Side-chain substitutions in a minibinder directed at 2-iminobutanoate/2-iminopropanoate deaminase

Starting design: MTITYETDSLADLHAAFDDAIVEARERLRDDDYTEVPTPPAGGAPSVLYFDKDGNLLAEADASSFFPGGELRYRLELIFN

Target sequence: MKTVINTNNAPAPIGPYSQAIRAGNFLFASGQIAINPANGELVLDDIKTETKQVMENINAILTEAGIDFSHIVKTSIFLKDMQNFALVNEVYGTYFSDNFPARETVQVAALPKNVNVEITVTAFKP

Here is the predicted structure of the unmutated complex.
Amino acid sequence: MKTVINTNNAPAPIGPYSQAIRAGNFLFASGQIAINPANGELVLDDIKTETKQVMENINAILTEAGIDFSHIVKTSIFLKDMQNFALVNEVYGTYFSDNFPARETVQVAALPKNVNVEITVTAFKP
Amino acid sequence: MTITYETDSLADLHAAFDDAIVEARERLRDDDYTEVPTPPAGGAPSVLYFDKDGNLLAEADASSFFPGGELRYRLELIFN
């Protein structure tokens, strides 16, 4: 069964996609960028603050689905500049304690709104 | 320069986004630009305009937010 996950605590979809889809025991979340959902403003002051907003948007989606970061099995990190990896990784790591998800990190030519970080997650909760 | 439009209508947002693309193309008509739409992996839709050297000339950005808990949409057309 496929169920749409939707929360006002993360940016709402404005195209043909959902914030996340639950399919059986799996959750598939759309990639998140550093938009503050309360005011629609980008949070780009510095890379660590940007990454924190991304992770908080992910947290809001997970919370709406009744799960948390411990249920994430896969992350994909998209960076405009790979030189930011160490700082992004530092913030990202604070959201996990053990049994870390599988992950790839890649540099891309462009991201929406010319942001520096986008992160996508897949979760599993039996 | 930033041109901003806000609405509570998704249809009006889409129309404004299309108008912004037309405006960007017209304003940049004398530039040798590349138009790069939002990546398919998700995120807030945007179209970015680069010159041949990779400098960002303009962007059309659509977004959503919840001022006071109610869904609103914003279009920004930004020229650098």
């Amino acid at each position: 069964m496929k169920t749409v996950i939707n929360t006002n605590n993360a940016p709402a979809p404005i195209g043909p996609y959902s914030q996340a889809i639950r399919a059986g025991n799996f959750l598939f979340a759309s990639g998140q960028i550093a938009i503050n959902p309360a005011n629609g403003e980008l949070v780009l002051d510095d890379i660590k603050t940007e990454t924190k907003q991304v992770m908080e948007n992910i947290n809001a989606i997970l919370t709406e689905a009744g799960i948390d970061f411990s249920h994430i099995v896969k992350t994909s990190i998209f960076l405009k500049d790979m030189q930011n990896f160490a700082l992004v990784n530092e913030v990202y790591g604070t959201y996990f304690s053990d049994n870390f998800p599988a992950r790839e990190t890649v540099q891309v030519a462009a991201l929406p709104k010319n942001v520096n970080v986008e992160i996508t997650v897949t979760a599993f909760k039996p | 320069m930033t041109i901003t439009y806000e609405t509570d209508s998704l249809a009006d947002l889409h129309a404004a986004f299309d108008d912004a693309i037309v405006e960007a193309r017209e304003r940049l008509r004398d530039d040798d630009y590349t138009e790069v739409p939002t990546p398919p992996a998700g995120g807030a839709p945007s179209v970015l305009y680069f010159d041949k050297d990779g400098n960002l000339l303009a962007e059309a950005d659509a977004s959503s937010f919840f001022p006071g808990g109610e869904l609103r949409y914003r279009l920004e057309l930004i020229f650098n």

The starting design, an 80-residue minibinder, lay against several loops of the target, 2-iminobutanoate/2-iminopropanoate deaminase. Its first helix met target Ile14, while its strands and loops reached target Pro37 to Glu41 and Pro112 to Asn114. All structures and binding effects described here were computed, not observed. Each design was made from the best so far, called the working design, and compared with it.

Design 1. Binder Ser64, on strand 4, was changed to Arg. The serine had hydrogen-bonded to the backbone of target Ala12 and rested against Ala12 and Ile14. The binder bearing Arg64 was predicted to stick far less well than the working design and was dropped. It could not be placed reliably, perhaps because a long, charged side chain did not fit so close to the target backbone.

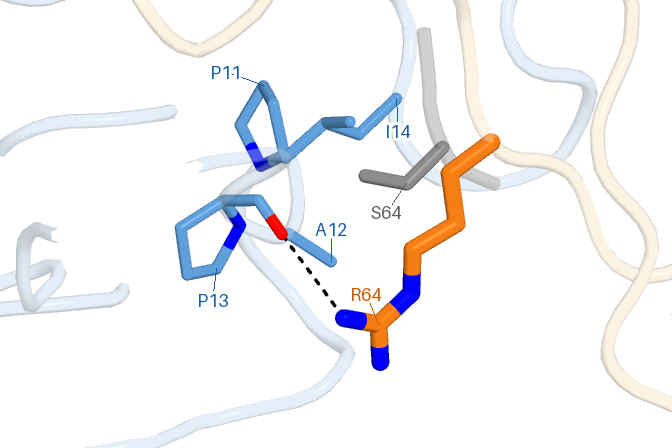
Binder Ser64 to Arg beside target Pro11 to Ile14, with the old side chain gray, the new one orange and target residues blue. Here and below, any dashes link polar atoms that lie close in one sampled model; a bond that most other predictions lack is treated as absent in the text.

Design 2. Phe65, which lay on target Ala38, Asn39 and Gly40 from strand 4, became Tyr. Predicted binding held about steady, and Phe was retained. Tyr covered the same residues, suggesting that the shared aromatic ring did the work. Binder Phe66 lost its packing on target Pro37, and binder Tyr73 its packing on target Ile14, at no evident net cost.

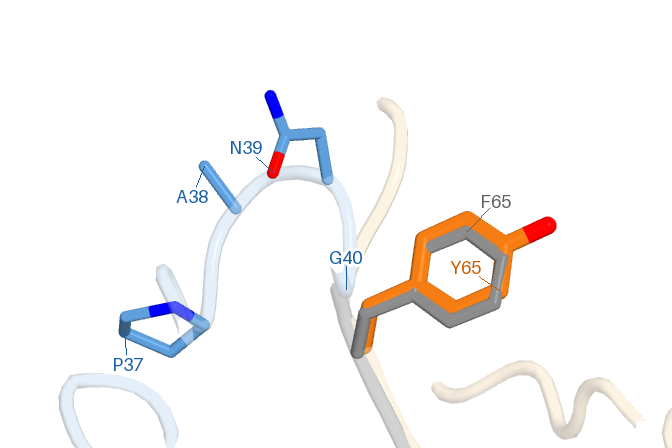
Phe65 to Tyr beside target Pro37 to Gly40.

Design 3. Phe65 to Leu was combined with Arg74 to Leu. Phe65 had covered target Ala38 to Gly40, and Arg74, on strand 5, had a hydrogen bond to the target's Asn39 backbone and a salt bridge to its Glu41. Against the working design, the pair was computed to be weaker and was discarded. No dependable pose emerged. Loss of the ring, the charge or both may have loosened the hold on this loop.

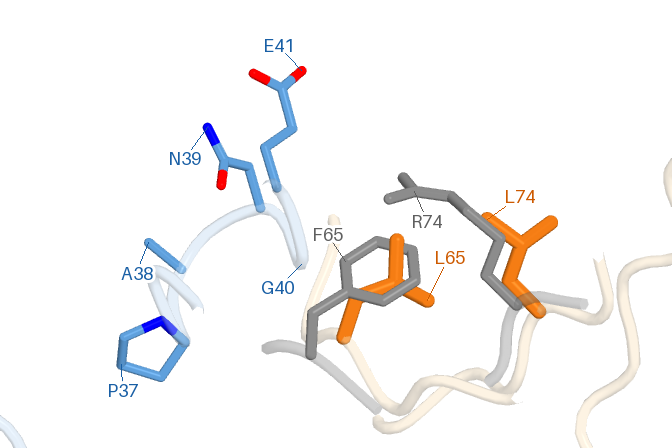
Phe65 to Leu and Arg74 to Leu beside target Pro37 to Glu41.

Design 4. Ser46 became Thr and Phe66 became Arg. Ser46, on strand 3, had touched target Pro112 and Lys113 and hydrogen-bonded to the Lys113 backbone. Loop residue Phe66 had lain against target Asn8, Ala12 and Pro37, with a backbone hydrogen bond to Pro37. Adding these substitutions was expected to weaken binding, and neither was kept. The placement was uncertain, leaving crowding by threonine's methyl group and loss of the ring as possible causes.

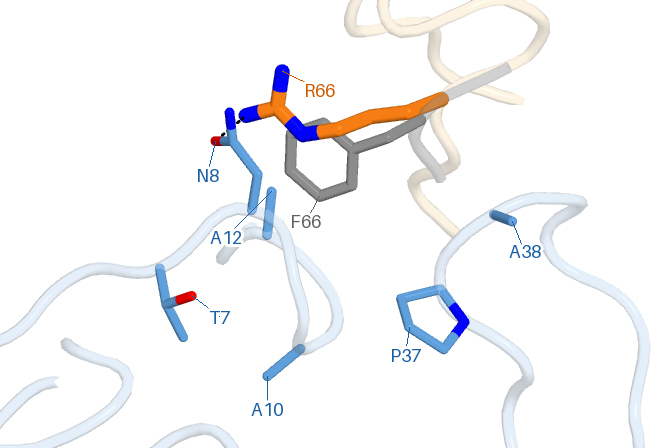
Phe66 to Arg near target Asn8, Ala12 and Pro37.

Design 5. Ser46 to Trp was paired with Arg74 to Leu, replacing the serine bonded to the target's Lys113 backbone and the arginine bridged to its Glu41. This binder was predicted to hold the target far less well and was set aside. It had no convincing pose. Tryptophan may have been too bulky for the serine's site, although its effect could not be separated from the loss of arginine.

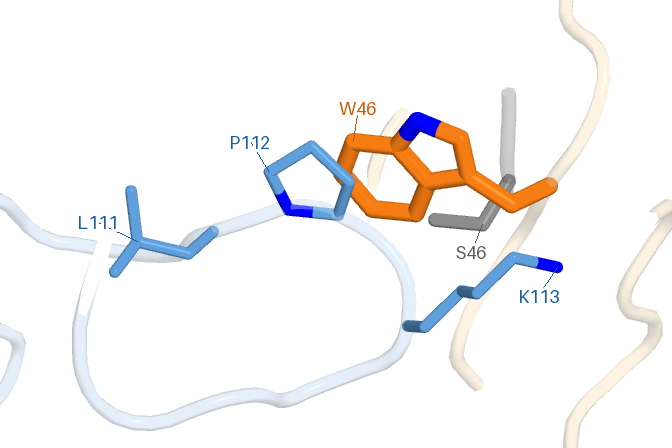
Ser46 to Trp beside target Leu111, Pro112 and Lys113.

Design 6. Leu48, which rested on target Asn114 from strand 3, was shortened to Val. The computed verdict was that binding worsened, so Leu stayed. The complex could not be modelled with confidence. Valine, which branches nearer the backbone, may have lacked the reach to cover Asn114.

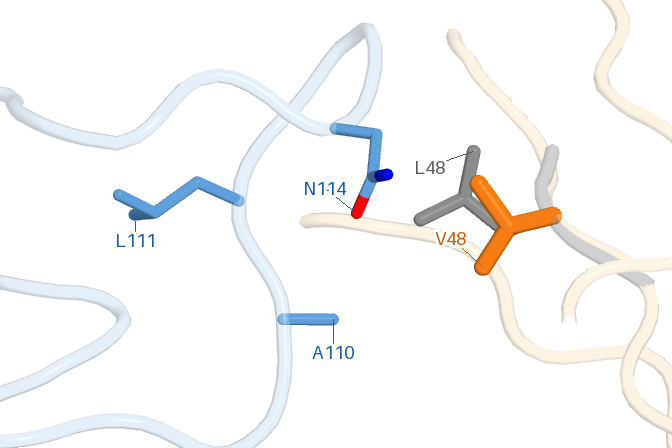
Leu48 to Val, laid onto the earlier design's pose, near target Ala110, Leu111 and Asn114.

Design 7. Glu59, on strand 4, had only grazed target Lys113 and Asn114, and was changed to Gln. The result was predicted to bind more strongly and became the working design. Gln59 hydrogen-bonded to the Lys113 backbone, and binder Leu48 gained contact with Lys113, although Phe66 lost its packing on target Pro37. The amide probably helped because, unlike a carboxylate, it can donate a hydrogen bond to a backbone carbonyl.

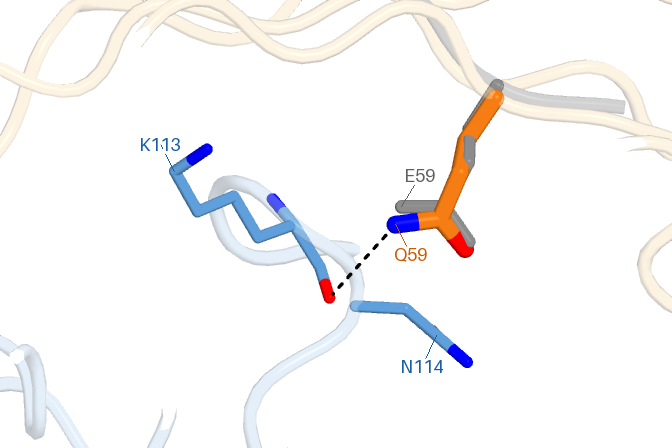
Glu59 to Gln beside target Lys113 and Asn114.

Design 8. Leu48 became Ile and Phe50 became Met, both on strand 3. Leu48 had touched target Lys113 and Asn114, while Phe50 had brushed Asn114. The substitutions were expected to loosen binding and were not retained. Ile48 reached only Asn114, Met50 made no lasting contact, and binder Leu56 came off Asn114. As with valine, early branching at position 48 may have fitted poorly, but Met50 could also have contributed.

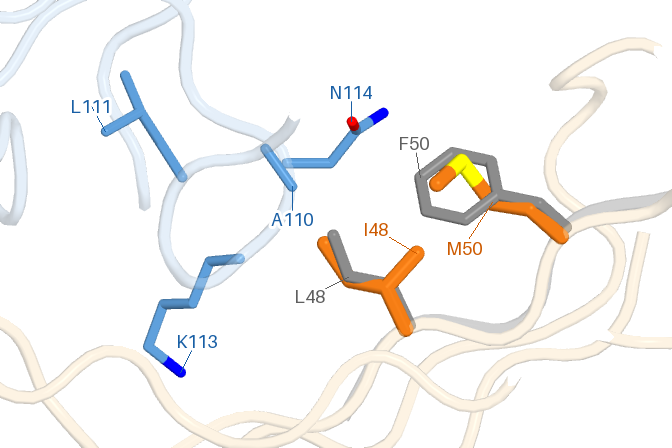
Leu48 to Ile and Phe50 to Met near target Ala110, Leu111, Lys113 and Asn114.

Design 9. Asp61 to Tyr was combined with Arg74 to Ser. Asp61 had lain against target Lys113 from strand 4, and Arg74 had engaged target Asn39 and Glu41. The binder bearing both was predicted to stick far more poorly and was dropped. Its position on the target was unresolved. Each substitution removed a charge facing an opposite one, so either could have been responsible.

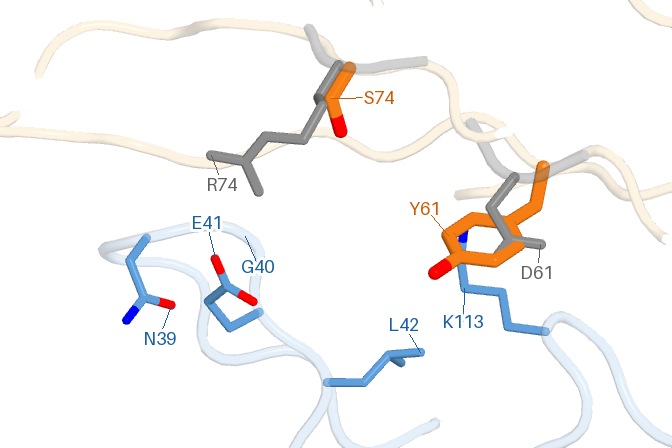
Asp61 to Tyr and Arg74 to Ser with target Asn39 to Leu42 and Lys113.

Design 10. Pro40, a loop residue resting on target Tyr17, became Glu. Modelled binding was essentially unchanged, and the working design stood. Glu40 also lay against Tyr17, suggesting that this contact did not require the proline ring.

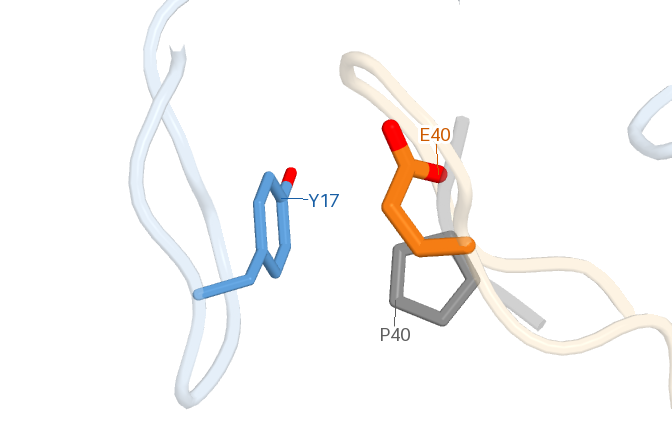
Pro40 to Glu beside target Tyr17.

Design 11. Tyr73, on strand 5 and in contact with target Ile14, became Lys. Relative to the working design, this was computed to be weaker and was not kept. Lys73 had no consistent target partner. A flexible, charged side chain was probably a poor replacement for a ring beside the hydrophobic isoleucine, although design 2 had lost the same contact without apparent penalty.

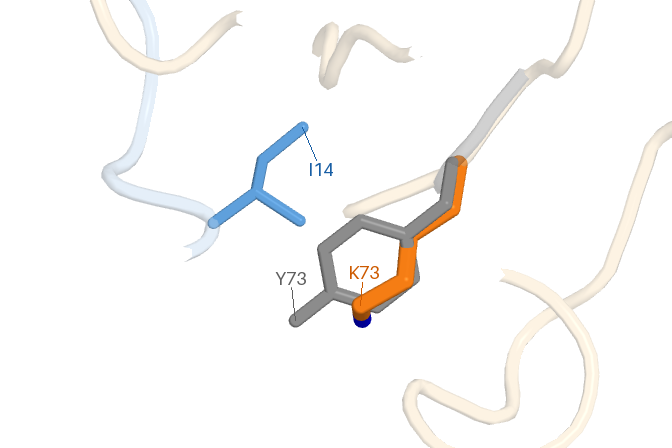
Tyr73 to Lys near target Ile14.

Design 12. Leu56 became Ser and Asp61 became Glu. Leu56 had touched target Asn114 from a loop, and Asp61 had touched target Lys113. Together the substitutions were expected to weaken binding greatly, and both were discarded. No trustworthy pose was obtained. The charge at position 61 was preserved, so the longer acid or the loss of leucine's nonpolar surface may have been the cause.

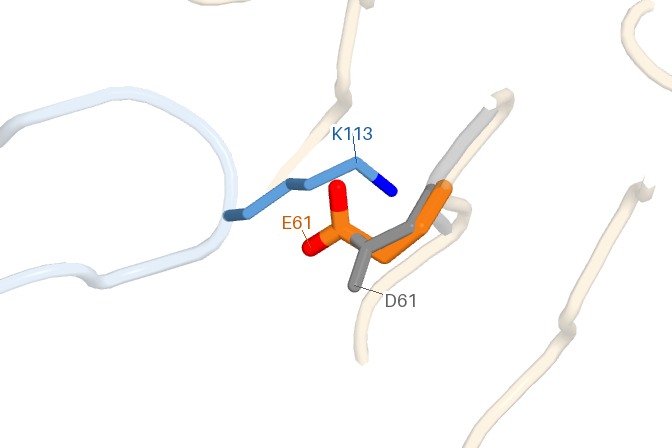
Asp61 to Glu beside target Lys113.

Design 13. Ala62 to Asp and Ser63 to Gln were introduced on strand 4. Both original residues had hydrogen-bonded to target Lys113, Ala62 through its backbone. This binder was predicted to attach far less well and was set aside. Its placement was unreliable, possibly because larger side chains disturbed the close approach these bonds required.

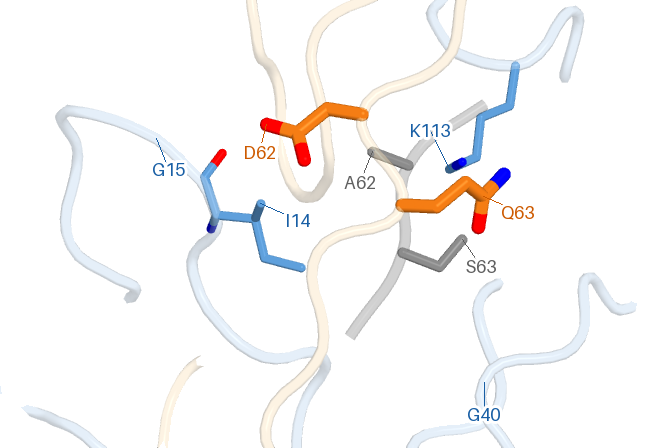
Ala62 to Asp and Ser63 to Gln with target Ile14, Gly15, Gly40 and Lys113.

Design 14. Thr38 became Ile and Phe65 became Ala. Thr38, on strand 2, had lain on target Leu111 and Pro112, and Phe65 on target Ala38 to Gly40. Predicted binding worsened, and neither was carried forward. Ile38 additionally reached target Ala110, but Ala65 touched only Asn39. Binder Arg74 lost its hydrogen bond to Asn39, and binder Leu48 and Ala62 lost contacts with target Lys113. Removal of the ring was a plausible cause, though it was not tested alone.

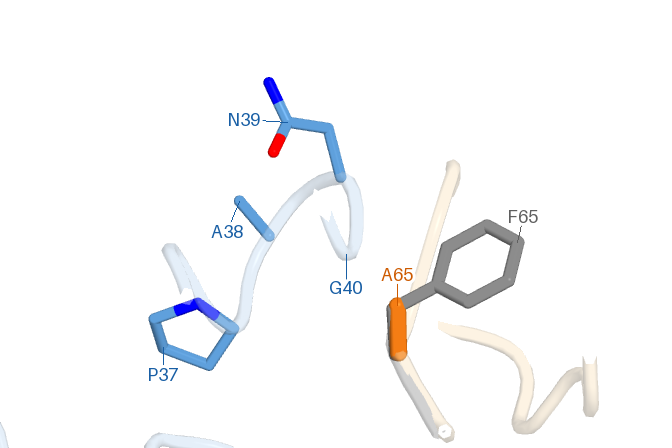
Phe65 to Ala beside target Pro37 to Gly40.

Design 15. Val22 to Ala was combined with Pro45 to Glu. Val22, in helix 1, had no regular target contact, while Pro45 had rested on target Ile14 from strand 3. The pair was computed to be much stronger and became the working design. Ala22 remained out of contact, and Glu45 only skimmed target Ile14 and Pro112. Binder Glu76 gained a salt bridge to target Lys113, and binder Thr38 reached target Ala110. Binder Ser46 and Leu48 lost their packing on Lys113, and Leu56 its packing on Asn114. The new side chains' own contacts did not explain the gain, which may have come from a slight reseating of the binder.

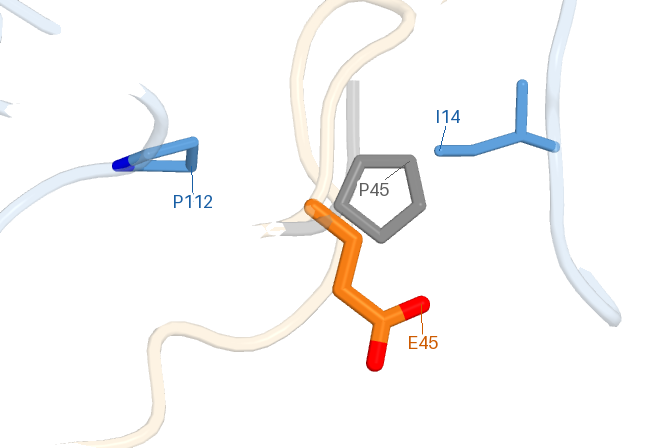
Pro45 to Glu near target Ile14 and Pro112.

Design 16. Loop residues Pro40 and Ala41 both became Gly. Pro40 had lain on target Tyr17, and Ala41 had lightly touched target Tyr17, Gly31, Ile33, Pro112 and Glu118. The substitutions were expected to tighten binding and were adopted. The backbone of Gly40 hydrogen-bonded to Tyr17, Gly41 stayed in only glancing contact, and binder Leu56 returned to target Asn114. Together, the glycines may have let the loop bend into a shape better suited to backbone hydrogen bonding.

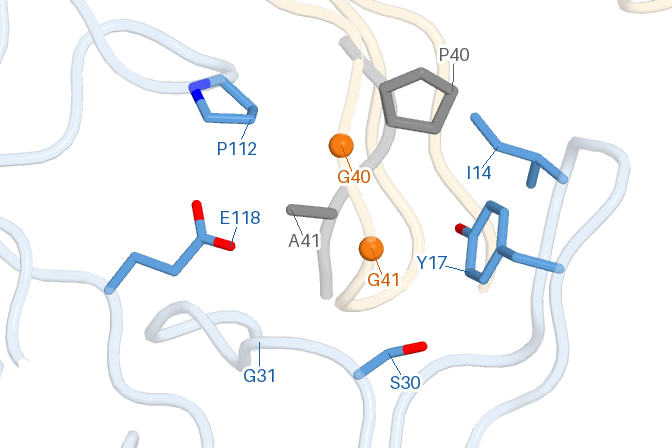
Pro40 to Gly and Ala41 to Gly with target Ile14, Tyr17, Ser30, Gly31, Pro112 and Glu118.

Design 16 was the best overall, with a confidently modelled interface and far better predicted binding than the start. It carried Val22 to Ala, Pro40 to Gly, Ala41 to Gly, Pro45 to Glu and Glu59 to Gln.

Final design: MTITYETDSLADLHAAFDDAIAEARERLRDDDYTEVPTPGGGGAESVLYFDKDGNLLAQADASSFFPGGELRYRLELIFN

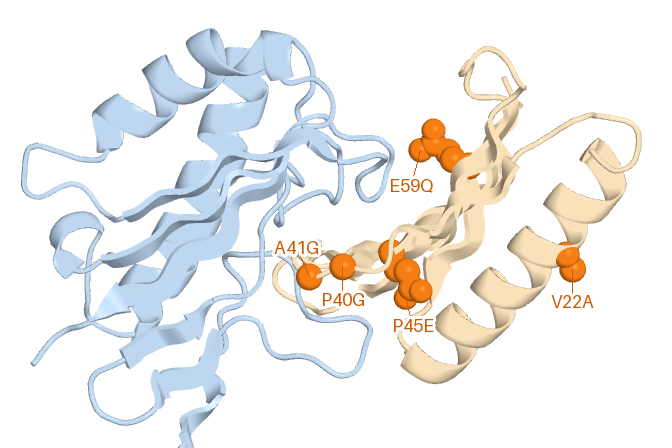
The final complex, with the target pale blue, the binder pale orange and side chains that differ from the start shown as orange spheres.

The predictions favored nonpolar cover for target Ile14 from binder Leu10, Leu13 and Tyr73, with binder His14 bonding to its backbone and a small Ser64 against target Ala12. At the target's Pro37 to Glu41 loop, they favored Phe or Tyr at binder position 65, Phe at 66 and Arg at 74. Near target Tyr17 and Gly31, they favored a glycine-rich loop bonding through its backbone.

Around target Lys113, the preferred binder residues were small serines at 46 and 63 and acids at 61 and 76, with leucines at 48 and 56 covering target Asn114. Gln was favored over Glu at 59, although its hydrogen bond was not evident in the final model. Ala22 and Glu45 were favored as a pair.

The clearest substitutions to avoid, each tested alone, were Arg at 64, Val at 48 and Lys at 73. Enlarging residues 46 or 61 to 63, removing the ring at 65 or 66, and replacing Arg74 also accompanied weaker predicted binding, but only in combinations that left individual effects unresolved.